Substitutions in a minibinder against a phage gp6-like head-tail connector protein

The target was the phage gp6-like head-tail connector protein from Clostridium, or possibly one domain of it.

Target sequence: MDLEQVKKFLRVDFSEDDTYITLLIDVAKEYIVDAVGKYDETSARYKLLLFNIVSTLYENRQYTIDRSNEKVAYTLKSIILQLQL

Starting minibinder sequence: SKEAKKMIDKQIDKMDKLLKKLEKEPTDENSQEFLMALAEAATPIILMKDKNYSDVYDEMAELADRFIDDEVDFDEFFEEIKELFEKLKAKR

Predicted starting complex, target first:
Amino acid sequence: MDLEQVKKFLRVDFSEDDTYITLLIDVAKEYIVDAVGKYDETSARYKLLLFNIVSTLYENRQYTIDRSNEKVAYTLKSIILQLQL
Amino acid sequence: SKEAKKMIDKQIDKMDKLLKKLEKEPTDENSQEFLMALAEAATPIILMKDKNYSDVYDEMAELADRFIDDEVDFDEFFEEIKELFEKLKAKR
Repeated sequence: MDLEQVKKFLRVDFSEDDTYITLLIDVAKEYIVDAVGKYDETSARYKLLLFNIVSTLYENRQYTIDRSNEKVAYTLKSIILQLQL
Repeated sequence: SKEAKKMIDKQIDKMDKLLKKLEKEPTDENSQEFLMALAEAATPIILMKDKNYSDVYDEMAELADRFIDDEVDFDEFFEEIKELFEKLKAKR
């Protein structure tokens, strides 16, 4: 997954969050594989699914920025589990 | 599944409202709101595994991807997405 493409979807044109967004992309891919069995980078529906998960997590970043790294990871996993079917 | 069908129907209603809002007020914020609603539909589309919906959805997603990458402008995006969305609604 291309970080710049995700940033365009999020409308983020600065680099300060690049490491965080990269983490969100990795977490989102793990969720997709766990939930539906695979992630297909060539498929538009899987790409938009990734964008949706990353955007949801990114919009919650003010709550995660104010917390320790351990709480950030826990929060992301909790959101991901609630989306899992 | 029956639950995925309900999710898609609900999401189509949300997308319809947002596309009408985008037509009246074609702002970057309203474009983003519609794109988010389109992206939210990916989960039930993937889980339902119904090609009647997923084929149309993929065309919409590919168009949205080109719009996000600045490969199509708003006027081209809006005209094409309206046509595809009518096809998606017709699958109900």

All structures and binding effects described here were computed, and none was measured.

The first step changed I to V at position 68, in the binder's third helix. Judged against the starting design, the predicted hold on the target was neither firmer nor looser. Isoleucine had rested against the target's K8, F9 and F51. Valine, one carbon smaller, kept the first two and lost F51, a contact that seemed dispensable. The starting design remained the running best.

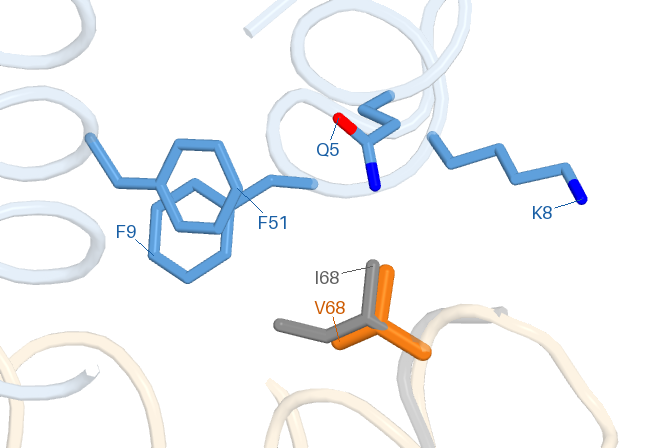
I to V at position 68 is shown with the target's Q5, K8, F9 and F51, with the old side chain gray, the new one orange and target residues blue. Throughout, dashed lines are the polar contacts of just the one model drawn; only those that persist from model to model count as bonds in the text.

With E to P at position 40, in the second helix, the binder was predicted to bind worse than the running best. Glutamate had only grazed the target's N52, and the variant could not be placed reliably on the target. Proline lacks the amide hydrogen needed for helical hydrogen bonding, so it may have distorted the helix. It was not kept.

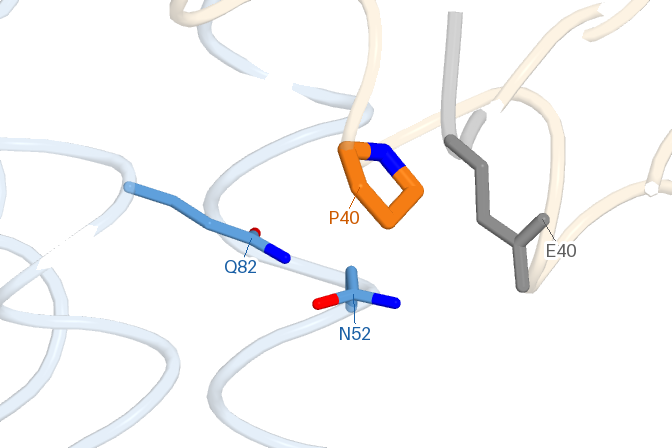
E to P at position 40 is shown with the target's N52 and Q82.

What D to H at position 58 did, in the prediction, was reduce binding sharply. This third-helix aspartate had lain against the target's R45 and formed a salt bridge with it. The variant had no dependable bound arrangement, plausibly because a mostly neutral histidine could not replace the negative charge. Aspartate stayed.

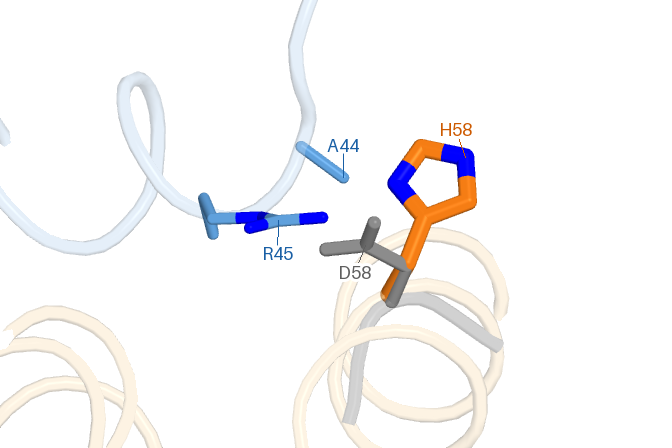
D to H at position 58 is shown with the target's A44 and R45, the variant laid onto the earlier design's pose.

For Q to H at position 32, in the second helix, the model expected binding to rise. Glutamine had touched the target's loop residue R11 and hydrogen-bonded to the backbone of its F9. Histidine retained only the R11 contact in this structure, and the binder's M36 drew back from the target's F9 and S55. A flat imidazole ring can sit well against arginine, but the contacts alone did not explain the gain. This variant became the running best.

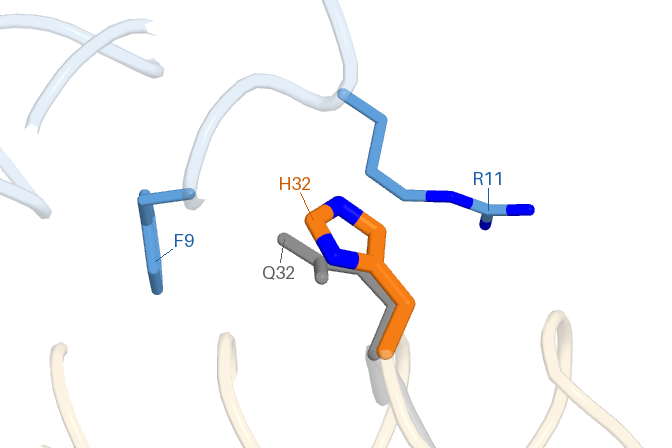
Q to H at position 32 is shown with the target's F9 and R11.

Owing to L to Y at position 38, the predicted complex weakened greatly. From the second helix, leucine had made a nonpolar contact with the target's L48. With tyrosine the binding geometry was uncertain, and the larger, hydroxyl-bearing ring may not have fitted. Leucine was retained.

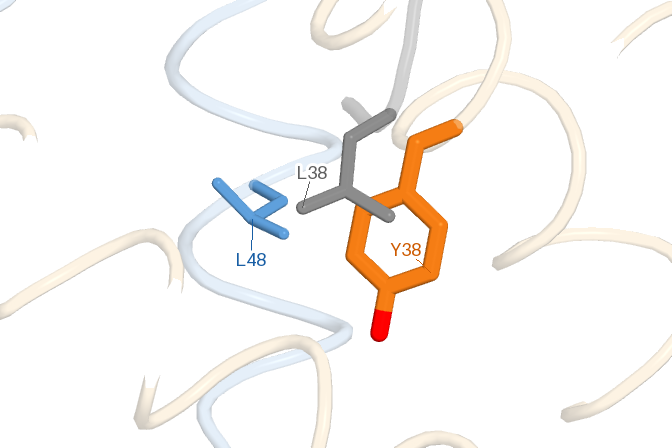
L to Y at position 38 is shown with the target's L48.

The variant with M to W at position 36, also in the second helix, was expected to show weaker binding than the running best. Methionine had merely brushed the target's F9 and S55, whereas tryptophan pressed against both and reached E59. The rigid ring may have been awkward beside these partly polar neighbors, and it was dropped.

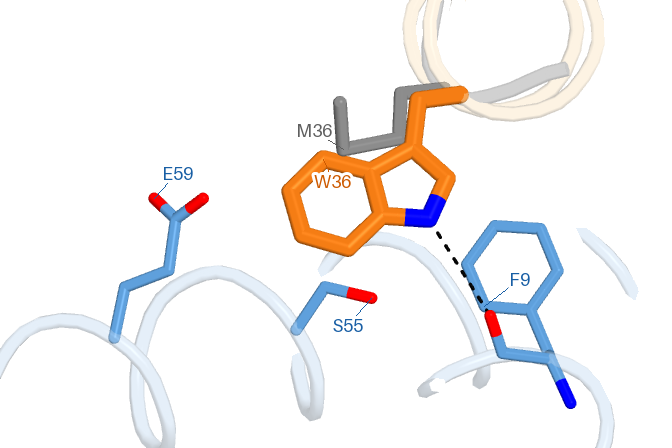
M to W at position 36 is shown with the target's F9, S55 and E59.

After L to F at the adjacent position 35, the computed hold on the target was looser than that of the running best. Both side chains only skimmed the target's F9, and the binder's D58 gained a hydrogen bond to the backbone of the target's R45. Neither observation accounted for the loss. Leucine stayed.

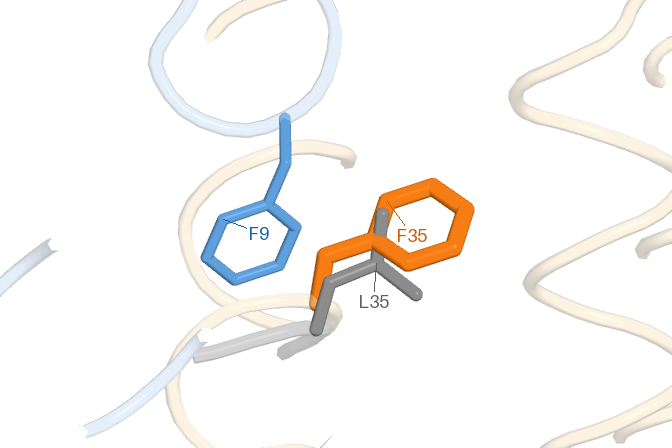
L to F at position 35 is shown with the target's F9.

With A to S at position 39, in the second helix, the binder was predicted to bind about as well as the running best. Serine preserved alanine's contacts with the target's L48 and N52 and added a hydrogen bond to N52. Elsewhere, the binder's M36 met the target's F9 and S55, and its L47 met the target's V36. The new bond may only have repaid the cost of removing water from the hydroxyl. Alanine was kept.

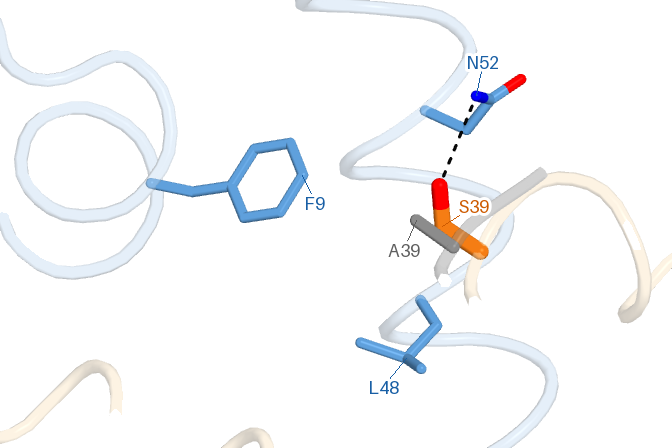
A to S at position 39 is shown with the target's F9, L48 and N52.

The effect of A to Q at position 61 was to reduce predicted binding severely. This third-helix alanine had nestled against the target's A44 and L48, and no trustworthy complex emerged with glutamine. A long polar side chain probably had no room where the helices approached so closely. The substitution was discarded.

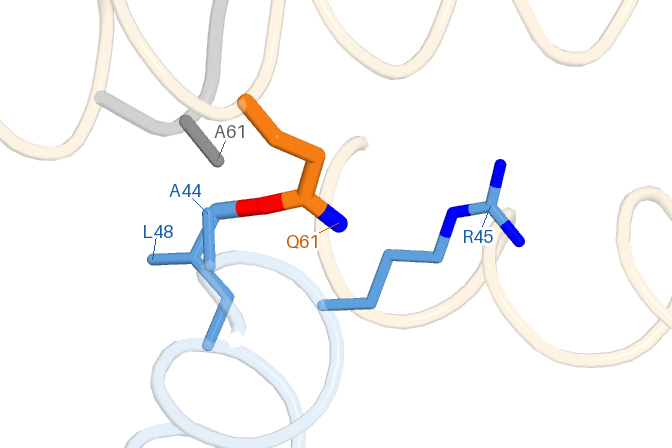
A to Q at position 61 is shown with the target's A44, R45 and L48.

For E to D at position 29, in the second helix, binding was expected to rise. Both acids formed a salt bridge with the target's R11. The binder's E62 gained contact with the target's A44, while its I68 lost the target's K8. The shorter side chain may have made the same ion pair at less cost in flexibility. D29 joined H32 in the running best.

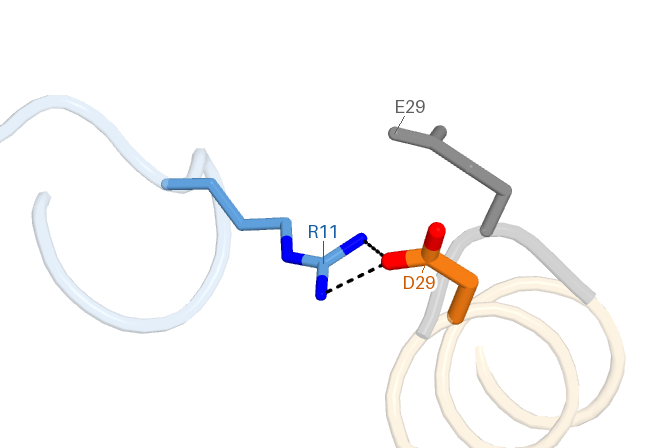
E to D at position 29 is shown with the target's R11.

With S to T at position 54, in the third helix, the modelled complex stayed about as stable as before. Serine had scarcely reached the target's R45, and threonine, with its extra methyl group, settled against it. The closer contact brought no evident benefit, so serine remained.

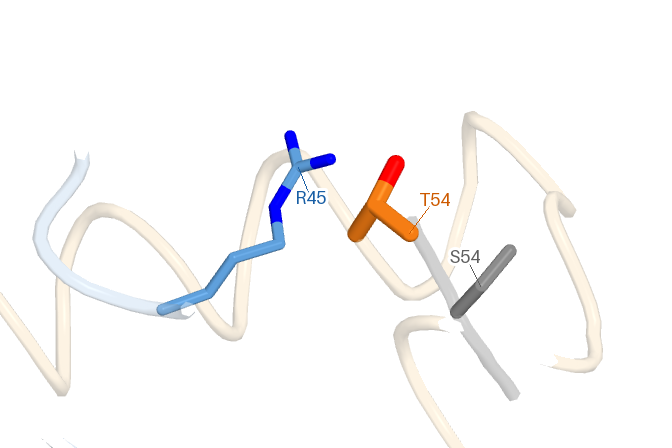
S to T at position 54 is shown with the target's R45.

The variant with A to V at position 42, in the second helix, was expected to bind more weakly than the running best. Alanine had touched the target's L49, but valine touched L48 instead. The binder's T43 now met the target's L49, and its A61 met the target's R45. The branched side chain may have nudged the helices out of their close fit. It was not adopted.

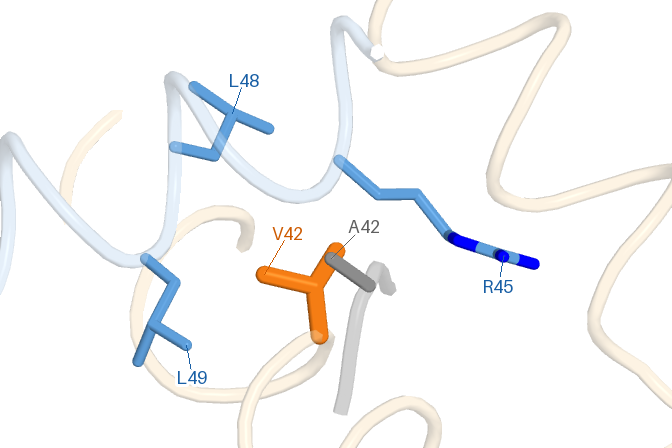
A to V at position 42 is shown with the target's R45, L48 and L49.

Judged against the running best, the variant with I to W at position 68 had a looser predicted hold. Isoleucine here touched only the target's F9. Tryptophan added L48 and F51, and its backbone hydrogen-bonded to the target's K8. Since valine had been tolerated, the site appeared to suit modest aliphatic groups better than a bulky ring. Isoleucine stayed.

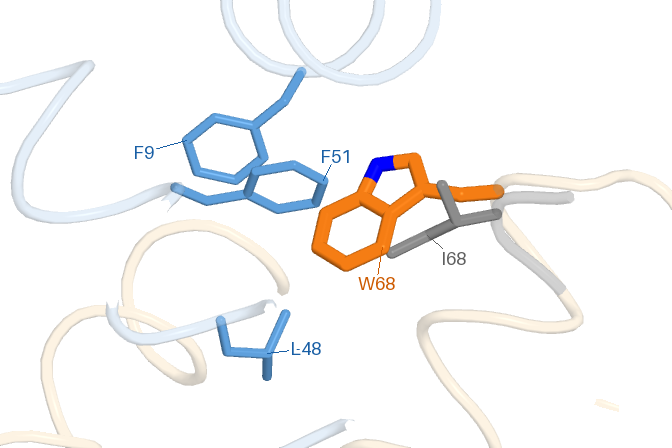
I to W at position 68 is shown with the target's F9, L48 and F51.

With A to K at position 39, the binder was predicted to bind far worse than the running best. Alanine touched just the target's F9 in this comparison, while lysine lay against F9, F51 and N52 and hydrogen-bonded to N52 and S55. The binder's T43, S54 and Y57 picked up the target's L85, R45 and L48, respectively. These shifts suggested that a long, charged side chain had disturbed the fit, and it was rejected.

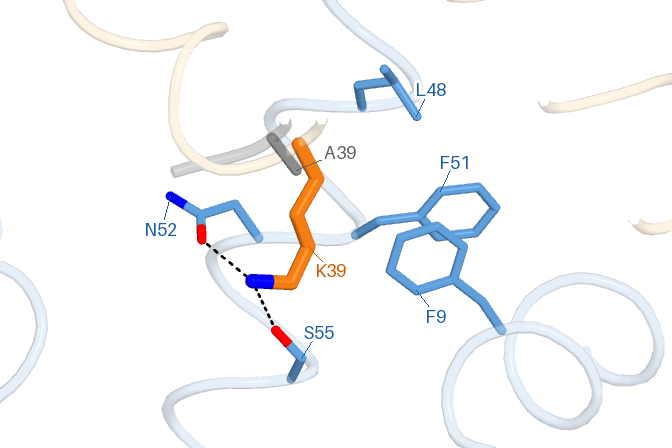
A to K at position 39 is shown with the target's F9, L48, F51, N52 and S55.

What H to R at position 32 did was reduce computed binding steeply. In this model of the running best, histidine touched the target's R11 and also hydrogen-bonded to the backbone of its F9. Arginine lost that bond and set a positive charge beside R11. Repulsion likely outweighed the contacts gained by the binder's M36 and L47 with the target's S55 and V36. Histidine was retained.

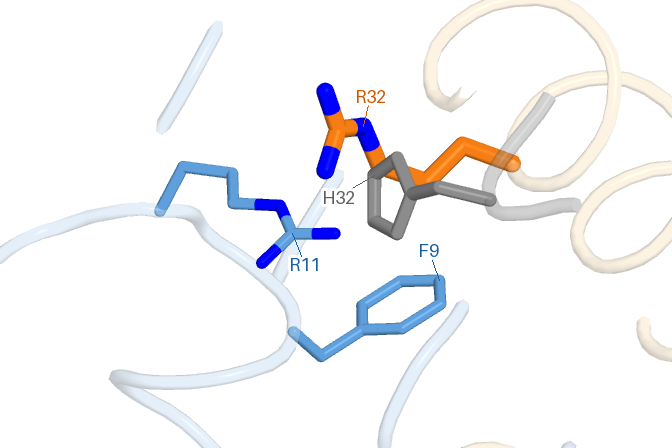
H to R at position 32 is shown with the target's F9 and R11.

For A to F at position 39, the model expected binding to fall. Phenylalanine extended alanine's contact with the target's F9 to L48 and F51, and the binder's H32 also came against F9. These nonpolar neighbors suited the ring chemically, so size was the likelier problem, consistent with the results for serine and lysine. Alanine remained.

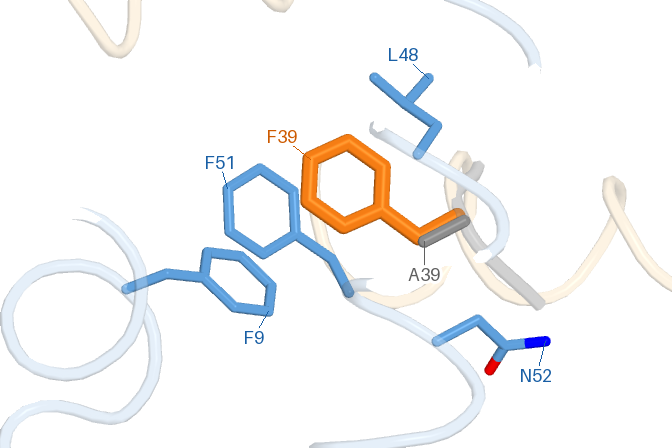
A to F at position 39 is shown with the target's F9, L48, F51 and N52.

Owing to D to L at position 65, in the third helix, the predicted complex strengthened. Aspartate had lain against the target's K47 in a salt bridge. Leucine gave up the ion pair but contacted the target's A44, K47, L48 and F51, and the binder's I68 regained the target's K8. Covering this largely nonpolar patch was apparently worth more than pairing with the lysine. L65 entered the running best.

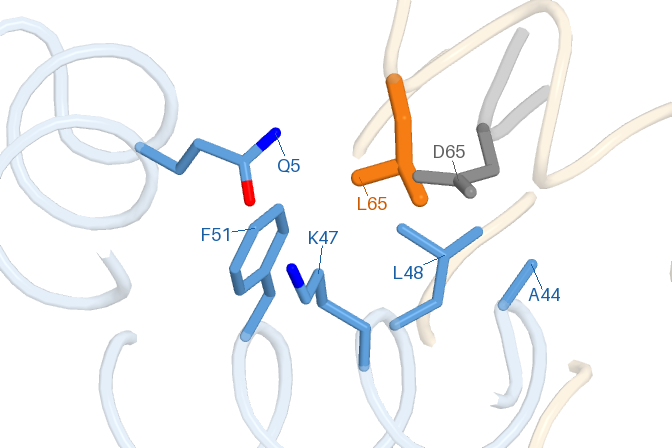
D to L at position 65 is shown with the target's Q5, A44, K47, L48 and F51.

The variant with A to Y at position 39 was expected to show much weaker binding than the running best. Alanine had touched the target's F9, L48 and N52, and tyrosine lost N52. The binder's L38 and I68 parted from the target's L48 and F51, and its S54 lost a hydrogen bond to the target's R45. New contacts from the binder's M36 to F9 and D58 to the R45 backbone did not compensate. Bulk again seemed to unsettle the interface, and alanine was kept.

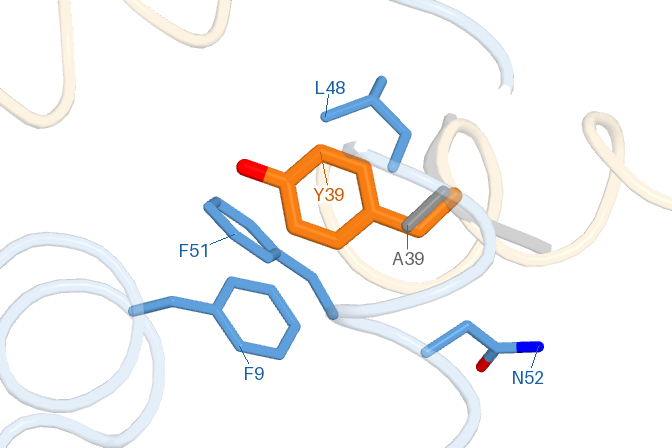
A to Y at position 39 is shown with the target's F9, L48, F51 and N52.

The best design overall carried Q to H at position 32, E to D at position 29 and D to L at position 65. It was predicted to bind far better than the starting design, with a confidently modelled interface.

Final sequence: SKEAKKMIDKQIDKMDKLLKKLEKEPTDDNSHEFLMALAEAATPIILMKDKNYSDVYDEMAELALRFIDDEVDFDEFFEEIKELFEKLKAKR

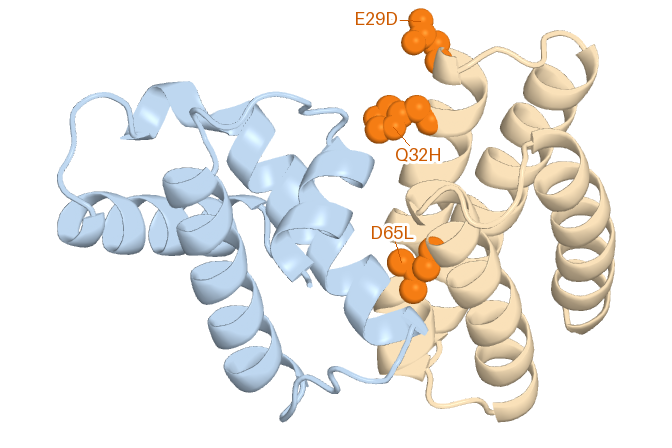
The whole final complex is shown with the target pale blue, the binder pale orange and the side chains that differ from the start as orange spheres.

The predictions favored a close nonpolar fit around the target's L48, supplied by the binder's L38, A39, A42, A61 and L65. Positions 39, 42 and 61 were best left small, position 65 preferred leucine to aspartate, and position 68 accepted isoleucine or valine. The binder's I46 covered the target's V36, R45, Y46 and L49, and its D69 hydrogen-bonded to the target's Q5, though neither was varied.

The target's arginines favored acidic partners: R11 paired with the binder's D29, with H32 alongside, and R45 with its D58, flanked by S54 and Y57. The predictions argued against a positive charge at 32, loss of the acid at 58, proline at 40, and large aromatic rings at 35, 36, 38, 39 and 68, even where those rings touched more of the target.